# Nanobody substitutions against SpoIIID

The binder, a nanobody, covers a mostly helical surface and an adjoining loop near the N-terminus of SpoIIID, a sporulation transcriptional regulator from Eubacteriales. All structures and binding effects here are computed, and none has been tested experimentally.

Target sequence: MEKHIHNRVLTICSYILETQATVRQAAGVFGISKSTVHKDLTDRLPSVNKELTCAVKLVLNYNKAECSSRGGKALRQKYIKQEA

Starting nanobody: QVQLVESGGGSVQPGESLRLSCQASGRNFERLTLAWYRQAPGKQRELVARILTNGLTYYGDSAWGRFTISRDNTRNTVYLQMTSLNVEDTAVYYCNGILPDYGNPGGHEEYWGRGTQVTVSS

Predicted starting complex, target first:
């Protein structure tokens, strides 16, 4: 993995964990496409750090749940318990 | 509320260096994700550099390898050290801060400075 792409992947990850940003917000902040952000987080980040990948997925699922309904909150809590 | 004030802009010759500063006033500097943007006449504003609260940095393509962003939480200041400047770096440089809104995931407060002019000409 190219050094600048590796740095981009970690920086996007850190930004999302720090701010709870959506993929769309991160794409805007970093000046790249939503598909590039998605690829960085789903295809590239797992080869860098598995724990960070899990943490990012929890944040992104939480954001979707808050936009949708209360049912998403209950599902997220159940998922977290199964992983512990 | 956060207010951001840039300084250090000016006129320089190609190849020279310049350091920009952005002083933040108000609360929560340590919680801000900070950035420098720039806008040349007739062009869209573009990200130059970003620094997270944990110190991790990201650079846009135009800045990679030549510019360094840093922050000093004790002085509530973010810096952009620019080296190897060329005429294409001529722009108004803006300080940007984002304060996360943890009570509303995906929300945030965004703050902009008024900008400082950087002119690179022979």
């Amino acid at each position: 993995m190219e050094k600048h792409i590796h740095n981009r992947v970690l920086t996007i990850c850190s930004y999302i964990l720090e701010t709870q940003a959506t993929v769309r917000q991160a794409a805007g902040v970093f000046g790249i496409s939503k598909s590039t952000v998605h690829k960085d987080l789903t295809d590239r980040l797992p080869s860098v750090n598995k724990e960070l990948t899990c943490a990012v997925k929890l944040v992104l699922n939480y954001n979707k749940a808050e936009c949708s309904s209360r049912g998403g909150k209950a599902l997220r809590q159940k998922y977290i318990k199964q992983e512990a | 509320q956060v207010q951001l004030v840039e300084s250090g802009g000016g006129s320089v010759q190609p190849g020279e260096s310049l350091r920009l500063s952005c002083q933040a006033s108000g609360r929560n500097f340590e919680r801000l994700t900070l950035a420098w943007y720039r806008q040349a006449p007739g062009k869209q504003r573009e990200l130059v550099a970003r620094i997270l609260t944990n110190g991790l940095t990201y650079y846009g393509d135009s800045a990679w390898g030549r510019f360094t962003i840093s922050r000093d939480n004790t002085r509530n200041t973010v810096y952009l050290q620019m080296t190897s400047l060329n005429v294409e770096d001529t722009a108004v440089y803006y300080c940007n801060g984002i304060l996360p809104d943890y009570g509303n995931p995906g929300g945030h407060e965004e703050y902009w400075g008024r900008g400082t002019q950087v002119t690179v000409s022979s």

Numbering is sequential along each chain, and residues belong to the binder unless marked as the target's. Each step modifies the best design so far and is compared with it.

Step 1. What does Glu30Asp + Thr53Ser + Tyr58Phe do? Glu30 in CDR1 has no stable contact. In CDR2, Thr53 hydrogen-bonds to target Glu18, and Tyr58 rests against target Arg8, Thr11 and Phe30. Prediction: Predicted binding is essentially unchanged, so the starting design stays. Ser53 and Phe58 retain those contacts, and Tyr102 now leans on target Glu18. The methyl of Thr53 and the hydroxyl of Tyr58 appear dispensable.

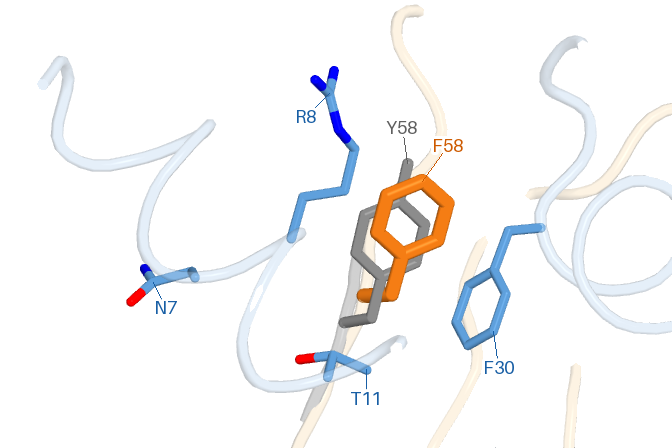
Tyr58Phe beside target Asn7, Arg8, Thr11 and Phe30, with the old side chain gray, the new one orange and target residues blue. In every panel, a dashed line is a polar contact in that particular model; the description keeps to bonds found in a majority of the models.

Step 2. How does Tyr102Pro + Gly107Tyr + His108Gly in CDR3 fare? Tyr102 hydrogen-bonds to the backbone of target Glu18, Gly107 has no lasting partner, and His108 grazes target Tyr15 and Gln25. Prediction: Predicted affinity decreases, and the variant is dropped. No reliable binding position emerges. Adding a proline and relocating a glycine may reshape the loop.

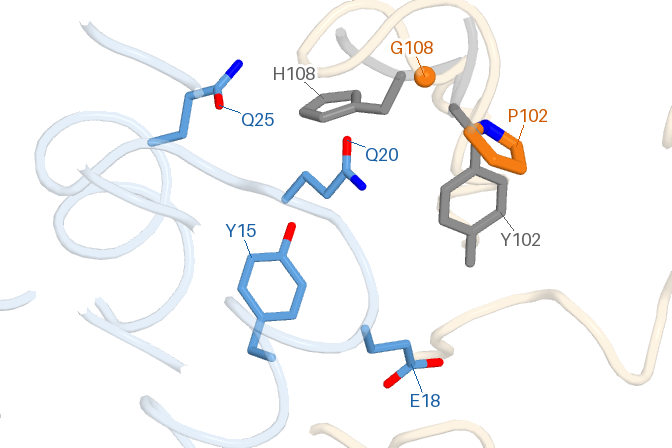
Tyr102Pro and His108Gly near target Tyr15, Glu18, Gln20 and Gln25.

Step 3. What follows from Tyr58Phe + Gly107Glu? Tyr58 lies against target Arg8, Thr11 and Phe30, while Gly107 makes no persistent contact. Prediction: Predicted binding is improved, and both substitutions carry forward. Phe58 packs against target Arg8 and Phe30, and Glu107 finds no regular partner. These contacts do not explain the gain, and Tyr58Phe was part of a neutral set in step 1.

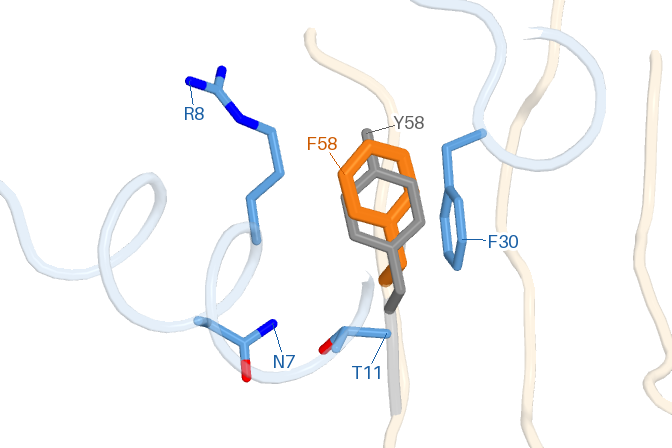
Tyr58Phe with target Asn7, Arg8, Thr11 and Phe30.

Step 4. What is the effect of Phe58Tyr + Ile98Tyr + Gly106Leu? Phe58 contacts target Arg8 and Phe30. In CDR3, Ile98 brushes target Tyr15 and Val29, while the Gly106 backbone hydrogen-bonds to target Gln25 and the backbone of target Gln20. Prediction: Predicted affinity is much lower, and the set is discarded. The placement becomes uncertain. Tyr58 was accommodated earlier, so crowding at 98 or 106 seems likelier.

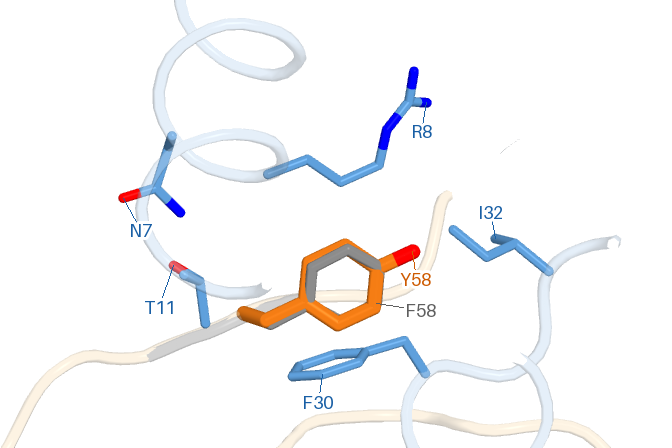
Phe58Tyr among target Arg8, Thr11, Phe30 and Ile32.

Step 5. How does the design respond to Leu52Phe + Leu56Phe + Tyr102Glu? In CDR2, Leu52 sits against target Thr11, Ser14 and Tyr15, and Leu56 against target Thr11. Tyr102 only skims target Glu18. Prediction: Predicted binding is greatly reduced, so nothing is kept. The complex has no well-defined arrangement. Two rings may overfill the space along the helix, and Glu102 could repel target Glu18.

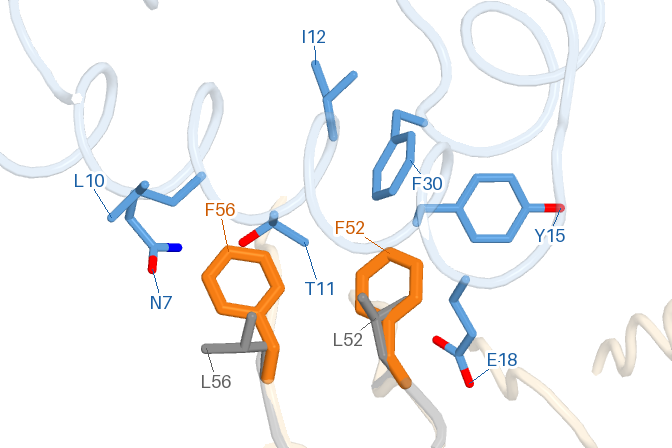
Leu52Phe and Leu56Phe near target Leu10, Thr11, Tyr15 and Phe30.

Step 6. What comes of Arg50Ile + Tyr102Trp + Gly106Asp? Arg50 in CDR2 hydrogen-bonds to the backbone of target Val29 and packs against target Val29 and Phe30. Tyr102 grazes target Glu18, and Gly106 bonds to target Gln20 and Gln25. Prediction: Predicted affinity falls sharply, and the variant is set aside. Its position cannot be modeled reliably. Isoleucine cannot supply arginine's side-chain hydrogen bond, and aspartate may disturb the backbone at 106.

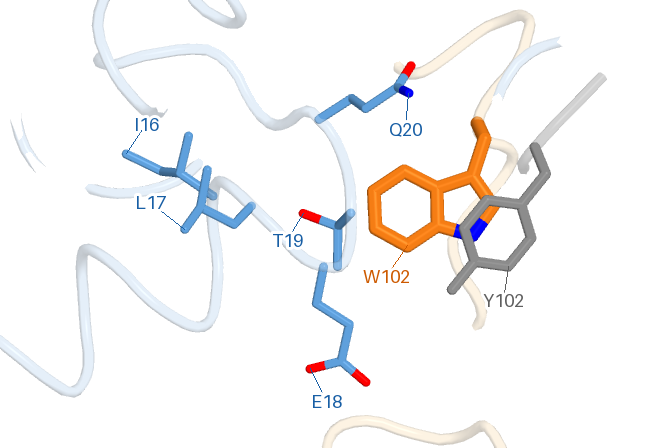
Tyr102Trp beside target Leu17, Glu18, Thr19 and Gln20.

Step 7. What happens with Asn54Leu + Leu56Ile in CDR2? Asn54 hydrogen-bonds to target Ser14, and Leu56 touches target Thr11. Prediction: Predicted affinity is far lower, and neither substitution stays. No clear binding mode results. Leucine lacks asparagine's polar amide, and isoleucine, which branches nearer the backbone, may fit poorly at 56.

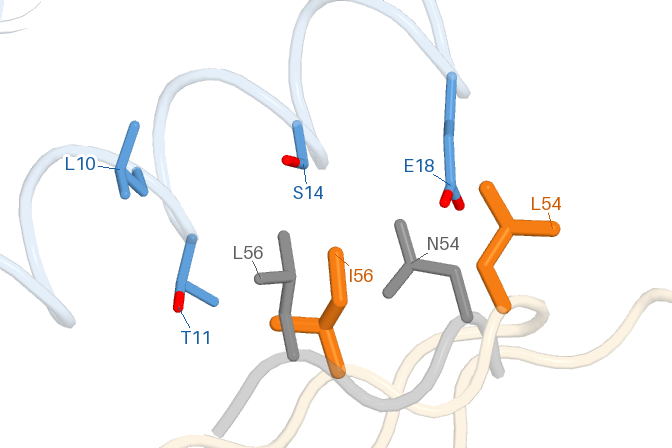
Asn54Leu and Leu56Ile near target Leu10, Thr11, Ser14 and Glu18.

Step 8. Does Gly55Asp + Asn104Arg alter binding? Neither Gly55 in CDR2 nor Asn104 in CDR3 touches the target consistently. Prediction: Predicted binding is reduced, and the pair is dropped. The nanobody's placement is doubtful, and no lost contact at either position accounts for this.

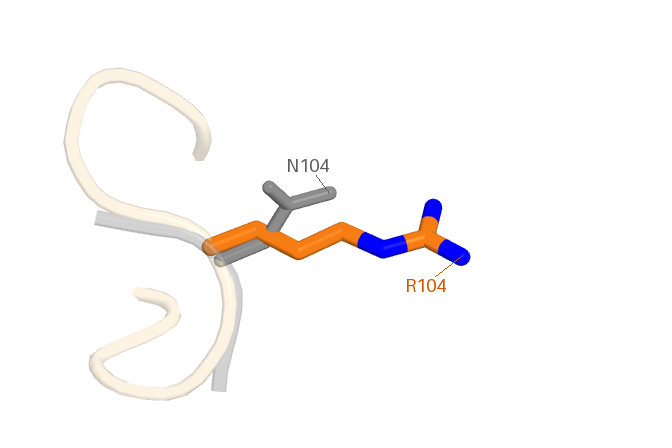
Asn104Arg, with no target residue close enough to be drawn.

Step 9. Where does Glu30Asp + Thr53Ser + Ile98Leu lead? Glu30 has no stable partner, Thr53 hydrogen-bonds to and rests on target Glu18, and Ile98 lightly touches target Tyr15 and Val29. Prediction: Predicted affinity increases greatly, and all three carry forward. Leu98 packs against target Val29, Ser53 keeps its hydrogen bond, and Asp30 remains unengaged. Gly106 gains a backbone bond with target Thr19, while Pro100 loses contact with that residue. Leucine's shape may suit this hydrophobic spot better. The other two substitutions belonged to the neutral set in step 1, which points toward Leu98 without isolating it.

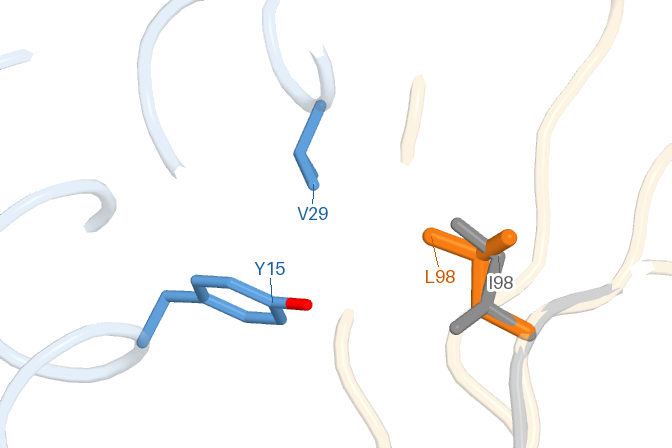
Ile98Leu beside target Tyr15 and Val29.

Step 10. What does Thr33Ile + Leu52His change? Thr33 in CDR1 just reaches target Tyr15, and Leu52 packs against target Thr11 and Tyr15. Prediction: Predicted binding is strongly reduced, so the pair is discarded. The model yields no dependable complex. Histidine's flat, polar ring may be a poor match for leucine's place, though Ile33 could also contribute.

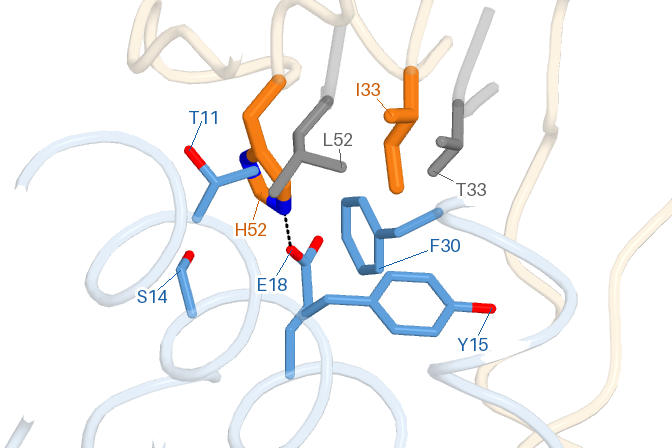
Thr33Ile and Leu52His near target Thr11, Ser14, Tyr15 and Glu18.

Step 11. How does Leu56Thr + Phe58Leu + Leu98Ile compare? Leu56 contacts target Thr11, Phe58 contacts target Arg8 and Phe30, and Leu98 contacts target Val29. Prediction: Predicted affinity decreases substantially, and none is retained. The binding position is unresolved. Smaller side chains at 56 and 58 probably cover less of the target, while Ile98 reverses part of step 9.

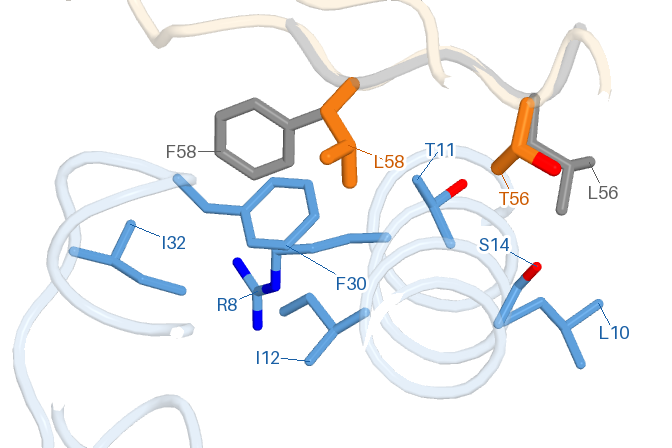
Leu56Thr and Phe58Leu near target Arg8, Leu10, Thr11 and Phe30.

Step 12. What results from Thr33Val + Arg50Tyr + Tyr59Leu? Thr33 grazes target Tyr15, and Tyr59 in CDR2 grazes target His4. Arg50 lies against target Val29 and Phe30, bonding to the former's backbone. Prediction: Predicted affinity is much lower, and the variant is dropped. The nanobody binds in a different modeled position. Tyr50 packs against target Leu10 and Leu52 and hydrogen-bonds to target Ser14. The Leu59 backbone bonds to target Glu51, and Val33 brushes target Ser14 and Glu18. Losing Arg50 may release the original arrangement, and the new contacts apparently do not compensate.

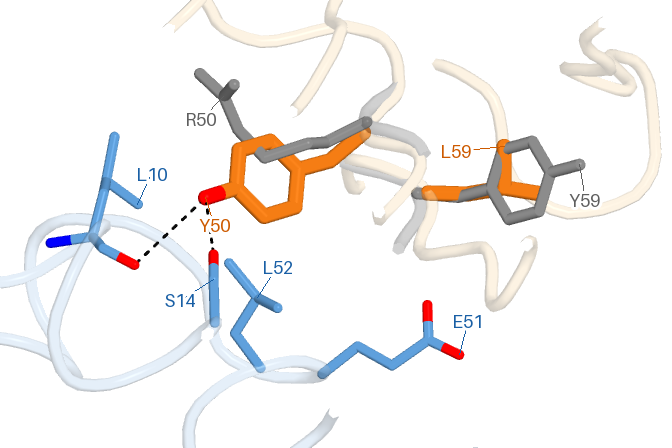
Arg50Tyr and Tyr59Leu with target Leu10, Ser14, Glu51 and Leu52.

Step 13. What is the effect of Gly55Asp + Asn104Arg + Glu109Ser? Gly55 in CDR2, and Asn104 and Glu109 in CDR3, all lack regular target contacts. Prediction: Predicted binding is about the same, and the best design so far stands. The replacements also stay unengaged. The first two fared worse in step 8, so their effect may depend on Ser109 or on the substitutions from step 9.

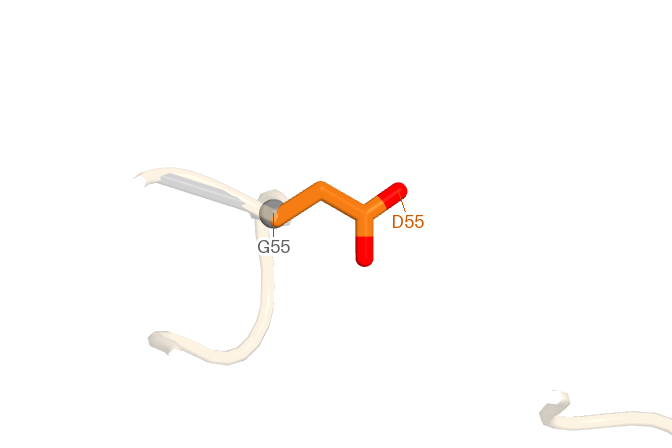
Gly55Asp, with no target residue near enough to be shown.

Step 14. How does Leu52Arg + Ser53Gln + Thr57His in CDR2 fare? Leu52 rests on target Thr11 and Tyr15, Ser53 hydrogen-bonds to target Glu18, and the Thr57 backbone bonds to target Thr11. Prediction: Predicted affinity drops steeply, and the set is not kept. No trustworthy placement is found. Three larger side chains may crowd the helix, with arginine putting charge where leucine packed.

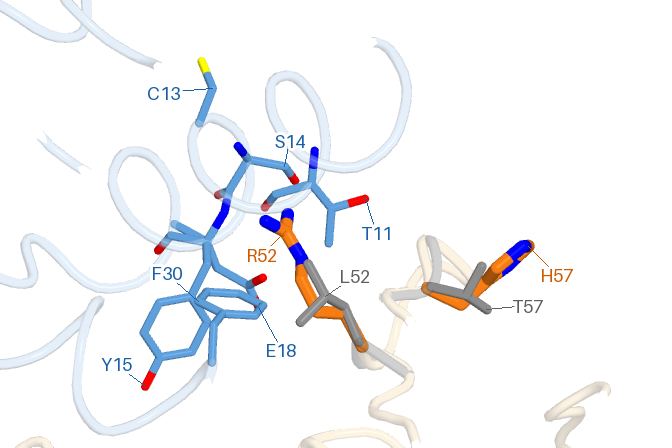
Leu52Arg and Thr57His near target Thr11, Ser14, Tyr15 and Glu18.

Step 15. What follows from Leu52Phe + Leu56Lys + Gly106Pro? Both leucines touch target Thr11, and Leu52 also meets target Tyr15. The Gly106 backbone bonds to target Thr19 and Gln25. Prediction: Predicted binding is greatly reduced, and all three are discarded. The complex is poorly defined. Proline lacks a backbone NH and restricts loop shape, while phenylalanine and lysine may spoil the leucines' fit.

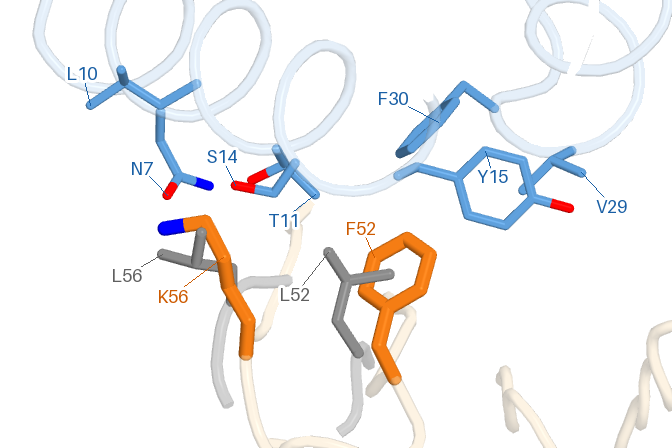
Leu52Phe and Leu56Lys near target Leu10, Thr11, Ser14 and Tyr15.

Step 16. What does Ser53Val + Pro105Gly + His108Leu do? Ser53 hydrogen-bonds to target Glu18. In CDR3, Pro105 lies against target Gln20, and His108 skims target Tyr15 and Val29. Prediction: Predicted affinity is far lower, so the variant is dropped. The nanobody has no settled position. Valine lacks the hydroxyl shared by serine and threonine, and Gly105 may loosen the loop beside Gly106.

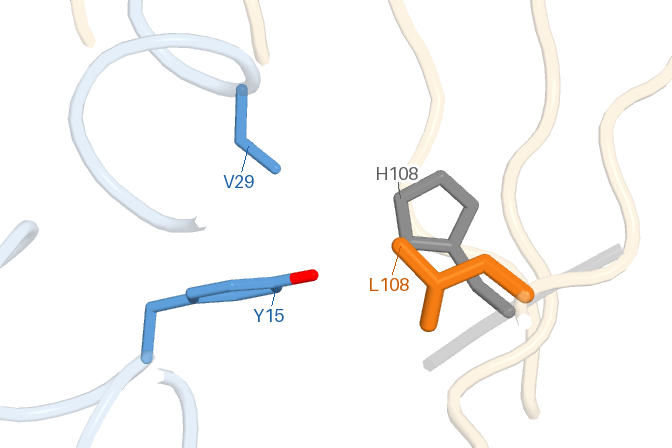
His108Leu beside target Tyr15 and Val29.

The best design overall comes from step 9 and carries Glu30Asp + Thr53Ser + Tyr58Phe + Ile98Leu + Gly107Glu. Its predicted affinity is much higher than the starting design's, and its interface is modeled with confidence.

Final nanobody: QVQLVESGGGSVQPGESLRLSCQASGRNFDRLTLAWYRQAPGKQRELVARILSNGLTFYGDSAWGRFTISRDNTRNTVYLQMTSLNVEDTAVYYCNGLLPDYGNPGEHEEYWGRGTQVTVSS

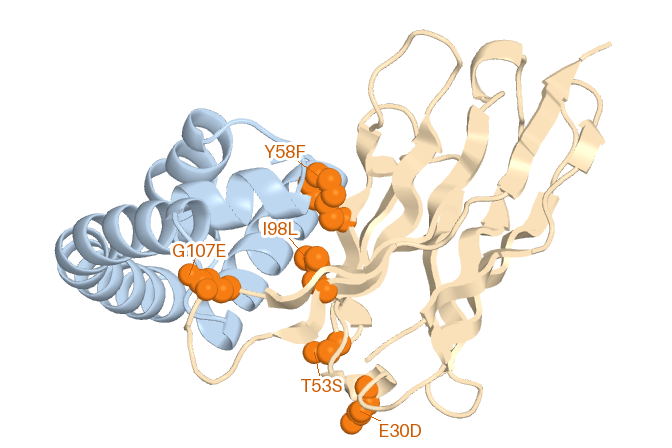
The final complex, with the target pale blue, the binder pale orange and side chains that differ from the start as orange spheres.

What does this target want from a binder? Because substitutions came in groups, individual preferences are inferences. Along the target's N-terminal helix, the predictions favor leucines at 52 and 56 against target Thr11, with Leu52 also meeting target Tyr15. They favor a small hydroxyl side chain at 53 for target Glu18, Asn54 for target Ser14, and the Thr57 backbone bond to target Thr11.

Around target Val29 and Phe30, they favor Arg50, Leu98 and an aromatic ring at 58, which also covers target Arg8. Framework Leu47 and Trp64, never varied, rest on target Phe30 and His4 respectively. In CDR3, Pro105 meets target Gln20, and Gly106 makes backbone bonds to target Thr19 and Gln25.

The predictions argue against rings or charges at 52 and 56, branching near the backbone at 56, purely nonpolar side chains at 53 and 54, and replacing Arg50 or Gly106.